The starting design was an antibody Fv modelled against a bacterial DUF3081 domain-containing protein.

Target sequence: MQNELDGKLLLNVYSKVEKNGQSVTTNNGAGFTLDGLTVSQGFDGYEVYYASSKVQLTLGFHHKWHSDAQNEKDMDAFIELIKHINNNY

Starting design: VH: QVQLVQSGAEVKKPGSSVKVSCKASGGDFSYAMYSWVRQAPGQGLEYLGWIRFRSGVTKYNEKFKGRVTITADKSTSTAYMELSSLRSEDTAVYYCARRFLLVKIMEKAGEYWGQGTMVTVSS VL: DVVMTQSPLSLPVTLGQPASISCRSSQSVYDFNRNEKLYWFQQRPGQSPRRLIYKASYQDSGVPDRFSGSGSGTDFTLKISRVEAEDVGVYYCMQGKGQEKTFGQGTKLEIK

Predicted starting complex, target first:
């Protein structure tokens, strides 16, 4: 399940939310939201953040990411949201 | 590969302004973040502010609030730093530094520095 | 205002020996998302600064393996496992947890 998230997929989704979503303000500054996924960048551009209602995921350089998902079910739902946006936009 | 070339040295009188340029060559710089740092003779590094090149969003060190302006010219791939109301304490080498944002460069973090621009403020 | 304090400020080292530089911040360098926003720079005599380490422990591209960063929260260390002649210069830590960035005072490394 976690093997299905890689940096290329995550950055492609960032681009799609940026292009198709609405502008919002986040704790990290300007961001975009689409279909319940909010994306933003860290102030210095070292991280990209992905947030849904239950899960926040941080993407860093070298294809490294981590999330705060509390259980596998919440993580699976988050992965499906990522795939949904990648496939439909 | 990536080179940052800064404008030449300047001698200024107190109360005037200086505008230092930082021109990037090679590559796509539209998704870059530029930072400006200065160093007074014999002293350490002091951060001035940054700009995200494409969006123009800036942040300045509060010490310089109201005196520093950082801008970008996309057509020439050049970032600028202007410091107004110059004082003798502003005598320093001014550096630009550039890095790509993660959204365009996945594999590695990298940061590139210009050669520095000496600004001397004297009466 | 986050104050960055380095020690020592002057570090004479024998070639081939290890060197260690400490950096302490007045506040945690974790950002809202728990990223450690601590960086190390090298400035060789007469040259522009060069970043060595980002996010406390990650080496920048092209940085020799003898340079390593460690620490967390407020206390950080840059280590050089074996000092070489080209390592002479001033080393700075910097915090960047928010939109503000603050350098330490610098540590001058010299070969004795």
């Amino acid at each position: 399940m976690q093997n299905e998230l890689d940096g290329k997929l995550l950055l492609n989704v960032y681009s799609k939310v940026e292009k198709n979503g609405q502008s919002v303000t986040t704790n990290n500054g300007a961001g975009f939201t689409l279909d319940g996924l909010t994306v933003s960048q860290g102030f210095d551009g070292y991280e990209v953040y992905y947030a849904s209602s239950k899960v926040q995921l941080t993407l860093g350089f070298h294809h490294k990411w981590h999330s705060d998902a509390q259980n596998e079910k919440d993580m699976d739902a988050f992965i499906e949201l990522i795939k949904h946006i990648n496939n439909n936009y | 590969q990536v080179q940052l070339v800064q404008s030449g040295a300047e001698v200024k009188k107190p109360g005037s302004s200086v505008k230092v340029s930082c021109k990037a060559s090679g590559g796509d710089f539209s998704y870059a973040m530029y930072s400006w740092v200065r160093q007074a003779p014999g002293q350490g590094l002091e951060y001035l502010g940054w700009i995200r090149f494409r969006s123009g969003v800036t942040k300045y060190n509060e010490k310089f609030k109201g005196r520093v302006t950082i801008t970008a010219d996309k057509s020439t791939s050049t970032a600028y730093m202007e410091l107004s109301s110059l004082r003798s304490e502003d005598t320093a080498v001014y550096y630009c530094a550039r890095r790509f944002l993660l959204v365009k460069i996945m594999e590695k973090a990298g940061e590139y520095w210009g050669q520095g621009t000496m600004v001397t403020v004297s009466s | 205002d986050v104050v960055m304090t380095q020690s020592p400020l002057s570090l004479p080292v024998t070639l081939g020996q290890p060197a260690s530089i400490s950096c302490r911040s007045s506040q945690s360098v974790y950002d809202f998302n728990r990223n450690e926003k601590l960086y190390w720079f090298q400035q060789r005599p007469g040259q522009s600064p060069r970043r060595l380490i980002y996010k406390a422990s990650y080496q920048d591209s092209g940085v020799p393996d003898r340079f390593s960063g460690s620490g967390s929260g407020t206390d950080f260390t840059l280590k050089i496992s074996r000092v070489e002649a080209e390592d002479v210069g001033v080393y700075y830590c910097m915090q960047g947890k928010g939109q503000e960035k603050t350098f330490g005072q610098g540590t001058k490394l010299e070969i004795k």

All structures and reported effects were computed predictions, not measurements. Numbering is sequential along each chain.

The heavy-chain CDR3 lay across two target loops, Gly42–Glu47 and His62–His63. Its Leu102 and Met106 made backbone-to-backbone hydrogen bonds with target Gly45 and His62, respectively. Light-chain Lys37 and Lys55 formed salt bridges with the acidic patch at target Asp44 and Glu47.

## Mutant 1

Phenylalanine in place of heavy-chain Val103, with valine in place of light-chain Lys55, was predicted to bind worse. Val103 had rested against target Tyr14 and Gln41, and Lys55 had paired with target Glu47. No reliable pose emerged, leaving crowding and the missing charge as possible causes.

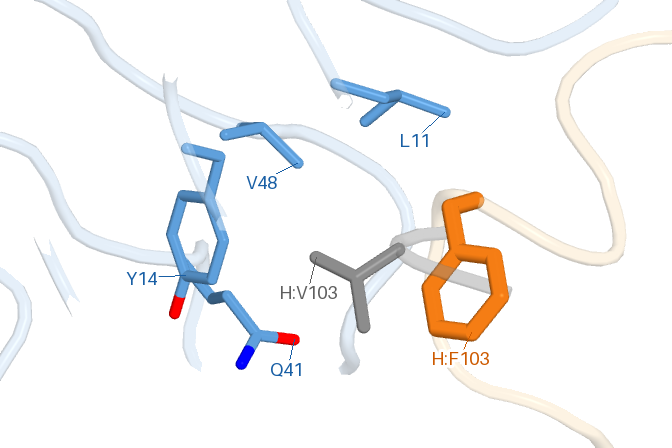
Phenylalanine (orange) in place of heavy-chain Val103 (gray), overlaid on the parent pose near target Tyr14 and Gln41 (blue). Dashes in these pictures mark polar contacts in a single prediction; the text counts only contacts that most of the models share.

## Mutant 2

With phenylalanine in place of heavy-chain Arg52 and histidine in place of heavy-chain Arg99, computed binding went down. Both arginines had hydrogen-bonded to the target backbone along Gly42–Asp44. The mutant could not be placed confidently, and neither mutation could be singled out.

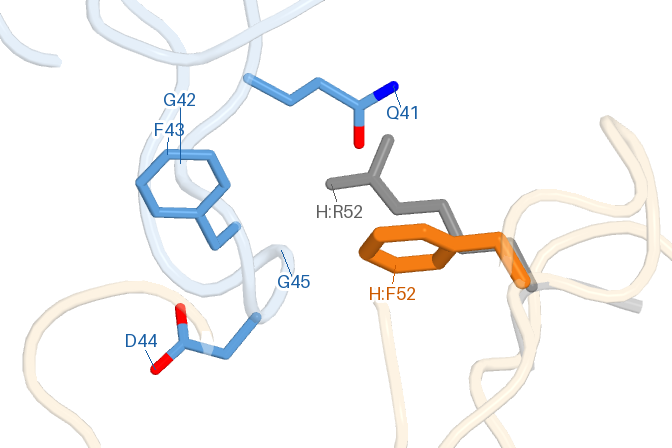
Phenylalanine in place of heavy-chain Arg52, overlaid on the parent pose near target Gly42 and Phe43.

## Mutant 3

Phenylalanine in place of heavy-chain Leu102 and alanine in place of light-chain Lys37 together ranked lower. The leucine had nestled among target Tyr46–Val48 and Leu59–Phe61, while the lysine had bridged target Asp44 and Glu47. The new pose was uncertain, but a rigid ring may have fitted the leucine's site poorly.

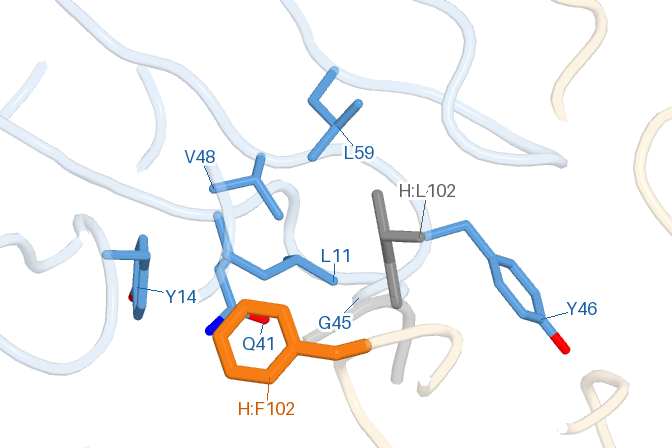
Phenylalanine in place of heavy-chain Leu102, near target Tyr46, Val48 and Leu59.

## Mutant 4

Proline in place of light-chain Gln99 was expected to enhance affinity, and this became the parent sequence. Both residues lay against target Phe43, so proline may have helped by stiffening the light-chain CDR3. Elsewhere, light-chain Tyr54 reached target Phe61 and heavy-chain Val57 reached target Ala30, while heavy-chain Leu102 left target Leu59.

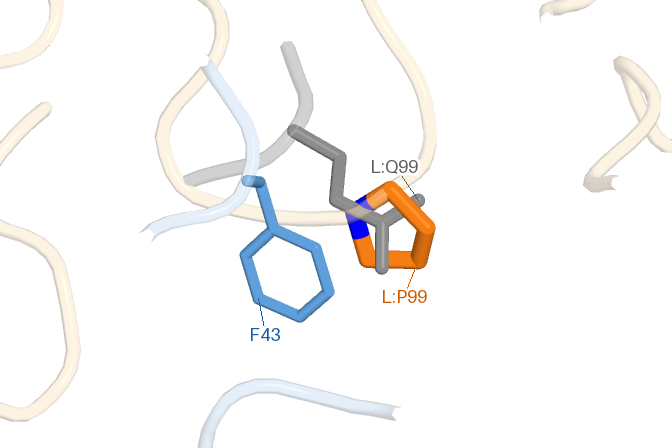
Proline in place of light-chain Gln99, beside target Phe43.

## Mutant 5

Proline in place of heavy-chain Leu102 was expected to reduce affinity. Leucine had combined broad packing with a backbone hydrogen bond to target Gly45. Proline lacks both the reach and the amide hydrogen, a plausible explanation although no dependable pose was obtained.

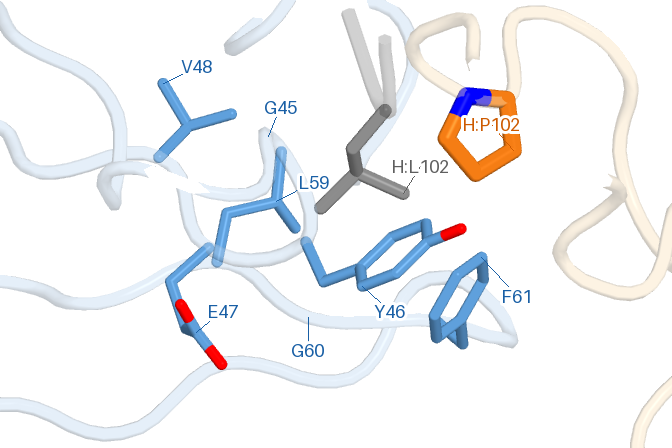
Proline in place of heavy-chain Leu102, overlaid on the parent pose near target Gly45 and Val48.

## Mutant 6

Tryptophan in place of heavy-chain Arg52, with tyrosine in place of light-chain Asn33, ranked far lower. The arginine had hydrogen-bonded to the backbone of target Gly42, and the asparagine to target Asn28 and Tyr49. Bulky rings may have disrupted these polar contacts, though the pose was unresolved.

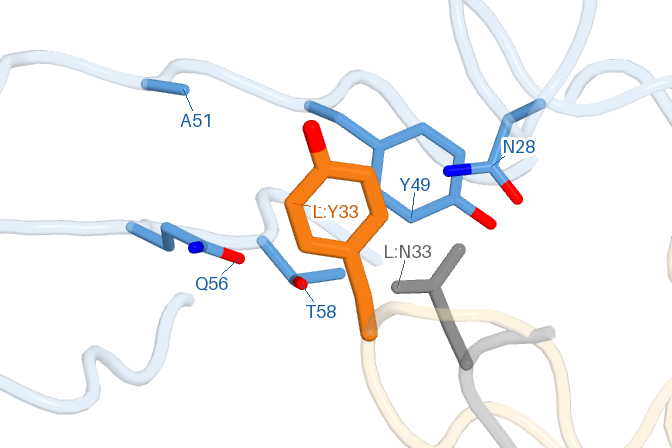
Tyrosine in place of light-chain Asn33, near target Asn28 and Tyr49.

## Mutant 7

Asparagine in place of heavy-chain Arg54 left computed binding essentially unchanged. A salt bridge to target Glu18 disappeared with no stable contact replacing it, suggesting that it contributed little. The parent sequence was kept.

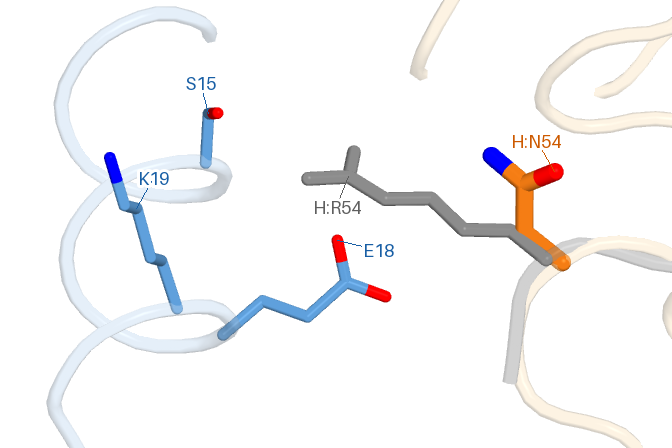
Asparagine in place of heavy-chain Arg54, near target Glu18.

## Mutant 8

With glycine in place of heavy-chain Ala109, the design was predicted to bind worse. Alanine had sat against target Tyr46 and Phe61, whereas glycine only grazed the latter. Removing the methyl group probably left these rings less covered and may have loosened the loop.

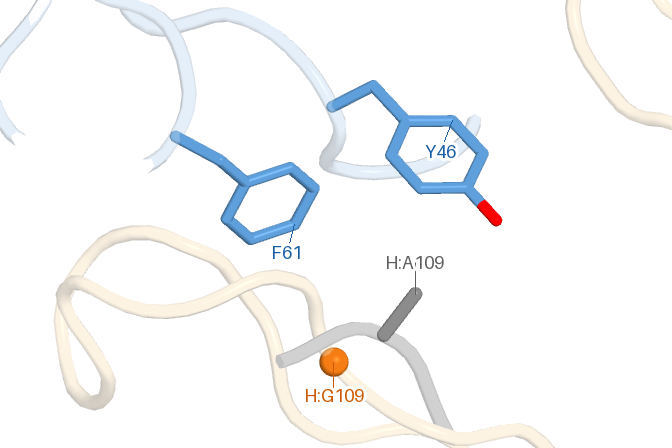
Glycine in place of heavy-chain Ala109, near target Tyr46 and Phe61.

## Mutant 9

Glycine in place of heavy-chain Arg52 and proline in place of light-chain Tyr54 sent computed binding sharply down. The arginine had bonded to the backbone of target Gly42, and the tyrosine had leaned on target Tyr46 and Phe61. No trustworthy pose resulted; losing either side chain, or distorting the framework, could have been responsible.

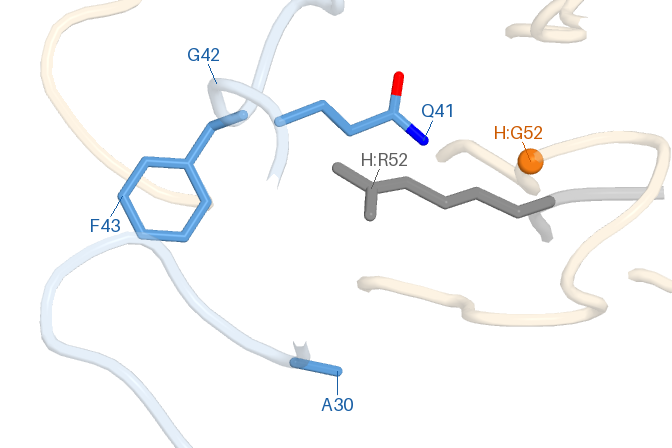
Glycine in place of heavy-chain Arg52, near target Gly42 and Phe43.

## Mutant 10

Histidine in place of heavy-chain Arg99, with proline in place of heavy-chain Ala109, ranked higher, and both were carried forward. Histidine kept the backbone hydrogen bond to target Asp44 and the contact with target Tyr46. Proline, like alanine, met target Tyr46 and Phe61. No added contact explained the gain, so a stiffer loop was one possibility. Histidine's acceptance here cast suspicion on the Arg52 mutation in mutant 2.

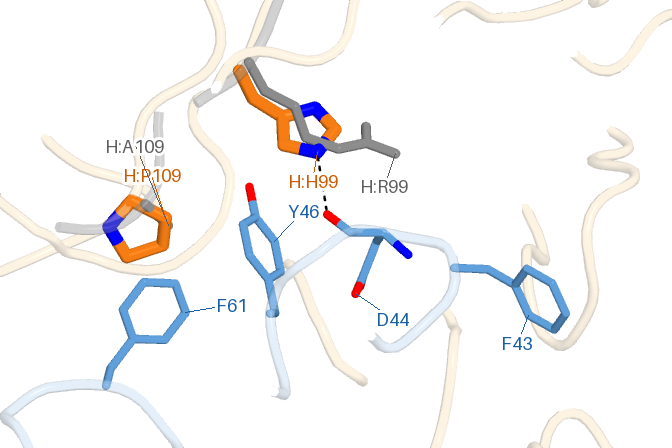
Histidine and proline in place of heavy-chain Arg99 and Ala109, near target Asp44, Tyr46 and Phe61.

## Mutant 11

Proline in place of heavy-chain Leu102, with leucine in place of heavy-chain Val103, was predicted to bind far worse. Val103 had only brushed target Leu11, while Leu102 had held target Gly45, Val48, Leu59 and Gly60. The pose was unreliable, but proline was the likelier cause, having already ranked lower alone.

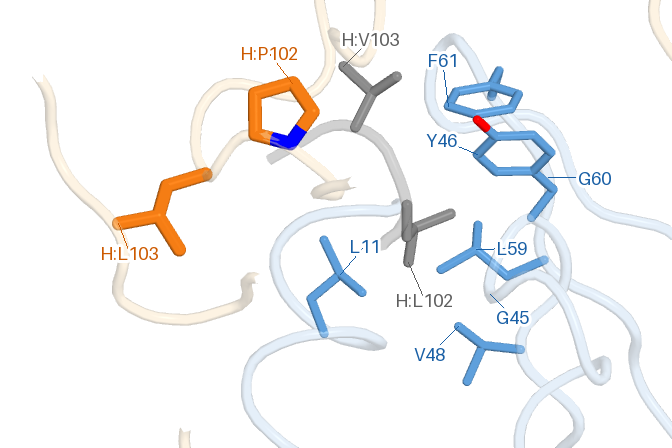
Proline and leucine in place of heavy-chain Leu102 and Val103, overlaid on the parent pose near target Leu11, Gly45 and Val48.

## Mutant 12

Tyrosine in place of heavy-chain Pro109 and arginine in place of light-chain Asn35 were expected to reduce affinity greatly. The proline had covered target Tyr46 and Phe61; the asparagine had touched target Glu47 and hydrogen-bonded to target Tyr49. Both replacements were larger, suggesting crowding, though no clear pose confirmed it.

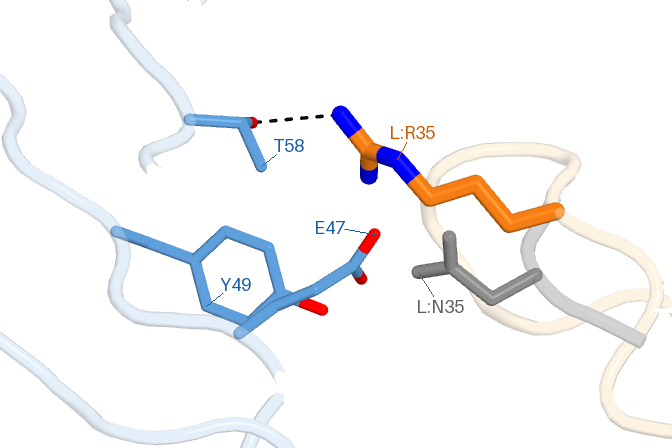
Arginine in place of light-chain Asn35, near target Glu47 and Tyr49.

## Mutant 13

With threonine in place of heavy-chain Leu101 and leucine in place of heavy-chain Val103, computed binding went up. Both old residues had made only glancing contacts. Threonine now hydrogen-bonded to target Gln41 and sat against target Gly45, while the longer leucine reached target Tyr14, Gln41 and Val48. Either could have helped, and both entered the parent sequence.

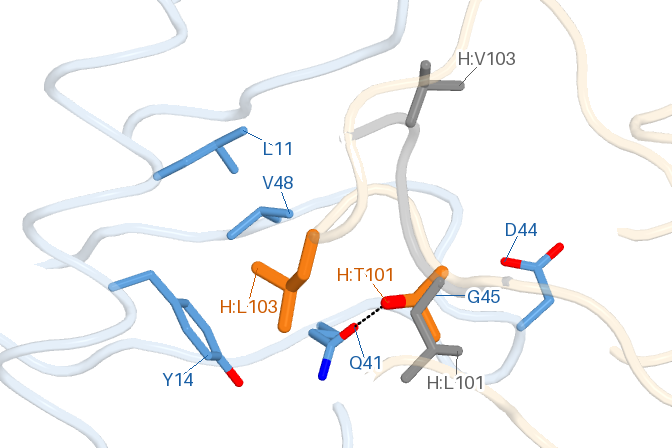
Threonine and leucine in place of heavy-chain Leu101 and Val103, near target Tyr14 and Gln41, with the old binder overlaid on the new pose.

## Mutant 14

Tyrosine in place of heavy-chain Arg52, with aspartate in place of heavy-chain Leu103, ranked much lower. Tyrosine still bonded to the target backbone, but aspartate lost leucine's packing, probably because a charge suited that largely nonpolar site poorly. The pose shifted, breaking the hydrogen bonds from heavy-chain His99 and Leu102 to target Asp44 and Gly45.

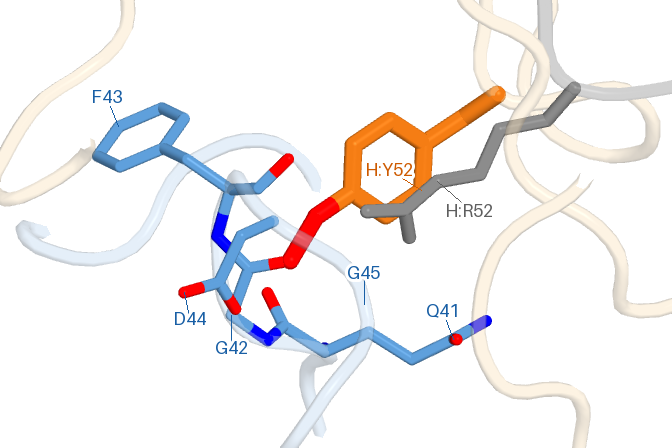
Tyrosine in place of heavy-chain Arg52, near target Gln41 and Gly42.

## Mutant 15

This mutant carried glutamine in place of heavy-chain Met33, glutamate in place of heavy-chain Val57, glutamine in place of light-chain Asp31 and alanine in place of light-chain Lys37. It was predicted to bind better and became the parent sequence.

Light-chain Gln31 replaced a like-charge approach to target Glu47 with a hydrogen bond, and heavy-chain Gln33 added one to the backbone of target Phe43. These gains may have outweighed the loss of the lysine's salt bridges and the valine's packing against target Ala30.

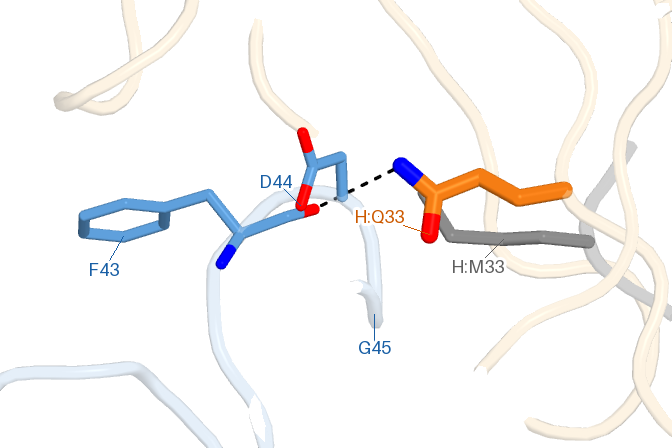
Glutamine in place of heavy-chain Met33, near target Phe43 and Asp44.

## Mutant 16

The heavy chain received arginine in place of His99, methionine in place of Leu102 and glycine in place of Met106, alongside threonine in place of light-chain Gly98. Computed binding went down steeply.

Arginine and methionine preserved their predecessors' hydrogen bonds, and threonine remained peripheral. Glycine, however, gave up contacts with target Leu11 and Phe61–His63, including a backbone hydrogen bond. That loss seemed the likeliest cause, although it was not isolated.

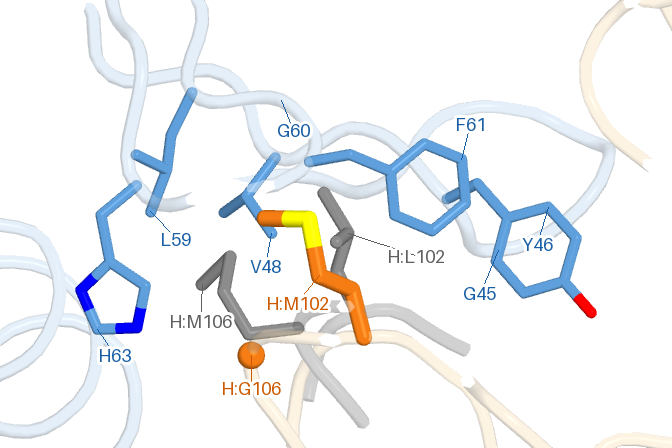
Methionine and glycine in place of heavy-chain Leu102 and Met106, near target Val48, Phe61 and His63.

## Mutant 17

Asparagine in place of heavy-chain Arg54, with proline in place of light-chain Phe32, ranked about level, and neither was kept. The salt bridge to target Glu18 again vanished. Phenylalanine had touched target Thr58, Trp65 and His66, and proline retained only the last. New hydrogen bonds, including one from heavy-chain Tyr31 to target Glu18, may have compensated.

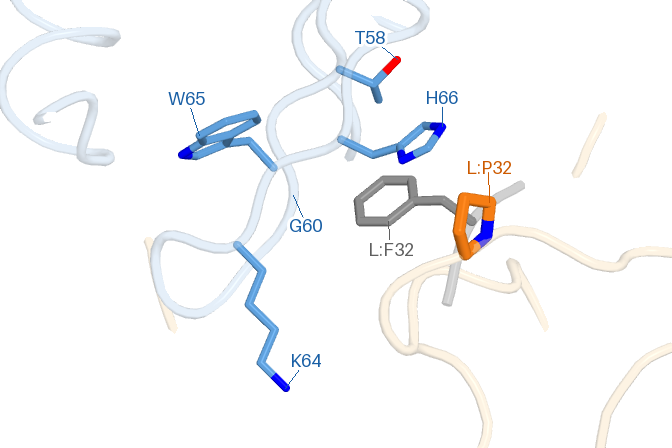
Proline in place of light-chain Phe32, near target Thr58, Trp65 and His66.

## Mutant 18

Lysines in place of heavy-chain Arg54 and Leu103, with asparagines in place of light-chain Tyr54 and Gly98, were predicted to bind much worse. Heavy-chain Lys103 lost the packing against target Tyr14 and Gln41, and heavy-chain Lys54 lost the salt bridge. Light-chain Asn54 lacked tyrosine's hydrogen bond to target His62, while light-chain Asn98 stayed marginal. As in mutant 14, charge at heavy-chain 103 was a plausible but unproven cause.

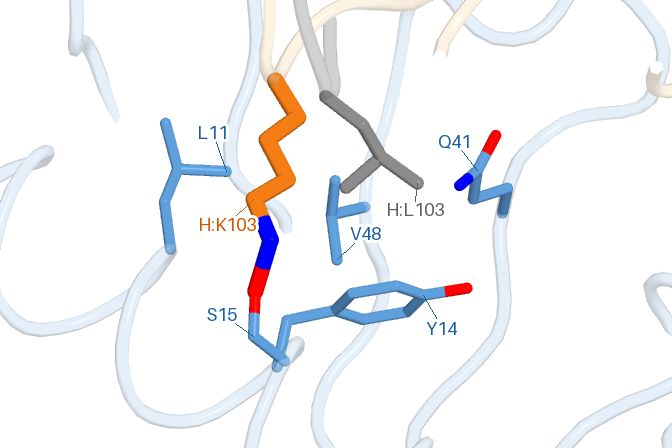
Lysine in place of heavy-chain Leu103, near target Leu11, Tyr14 and Gln41.

## The final design

Mutant 15 was the best overall and ranked far higher than the start. It also carried the mutations from mutants 4, 10 and 13.

Final design: VH: QVQLVQSGAEVKKPGSSVKVSCKASGGDFSYAQYSWVRQAPGQGLEYLGWIRFRSGETKYNEKFKGRVTITADKSTSTAYMELSSLRSEDTAVYYCARHFTLLKIMEKPGEYWGQGTMVTVSS VL: DVVMTQSPLSLPVTLGQPASISCRSSQSVYQFNRNEALYWFQQRPGQSPRRLIYKASYQDSGVPDRFSGSGSGTDFTLKISRVEAEDVGVYYCMQGKGPEKTFGQGTKLEIK

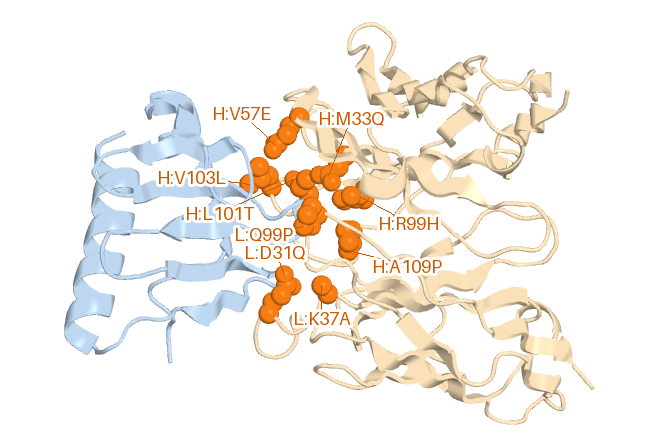
The final complex, with the target pale blue, the binder pale orange and side chains that differ from the start as orange spheres.

The predictions favored a heavy-chain CDR3 that covered the target's nonpolar surface. Leu102 supplied packing and a backbone hydrogen bond to target Gly45, Leu103 met target Tyr14, and Met106 spanned target Leu11 and Phe61–His63. Compact prolines suited heavy-chain 109, against target Tyr46 and Phe61, and light-chain 99, against target Phe43.

Around this core, they favored hydrogen-bonding side chains: heavy-chain Gln33, Arg52, His99 and Thr101 along target Gln41–Asp44, and neutral light-chain Gln31 beside target Glu47. The salt bridges from heavy-chain Arg54 and light-chain Lys37 appeared dispensable.

In the heavy chain, the predictions disfavored proline at 102 and glycine at 109. Less certainly, because these came only in combinations, they also disfavored replacing Arg52, putting a charge at 103, removing the Met106 side chain, and adding aromatic bulk at 102, 103 or 109.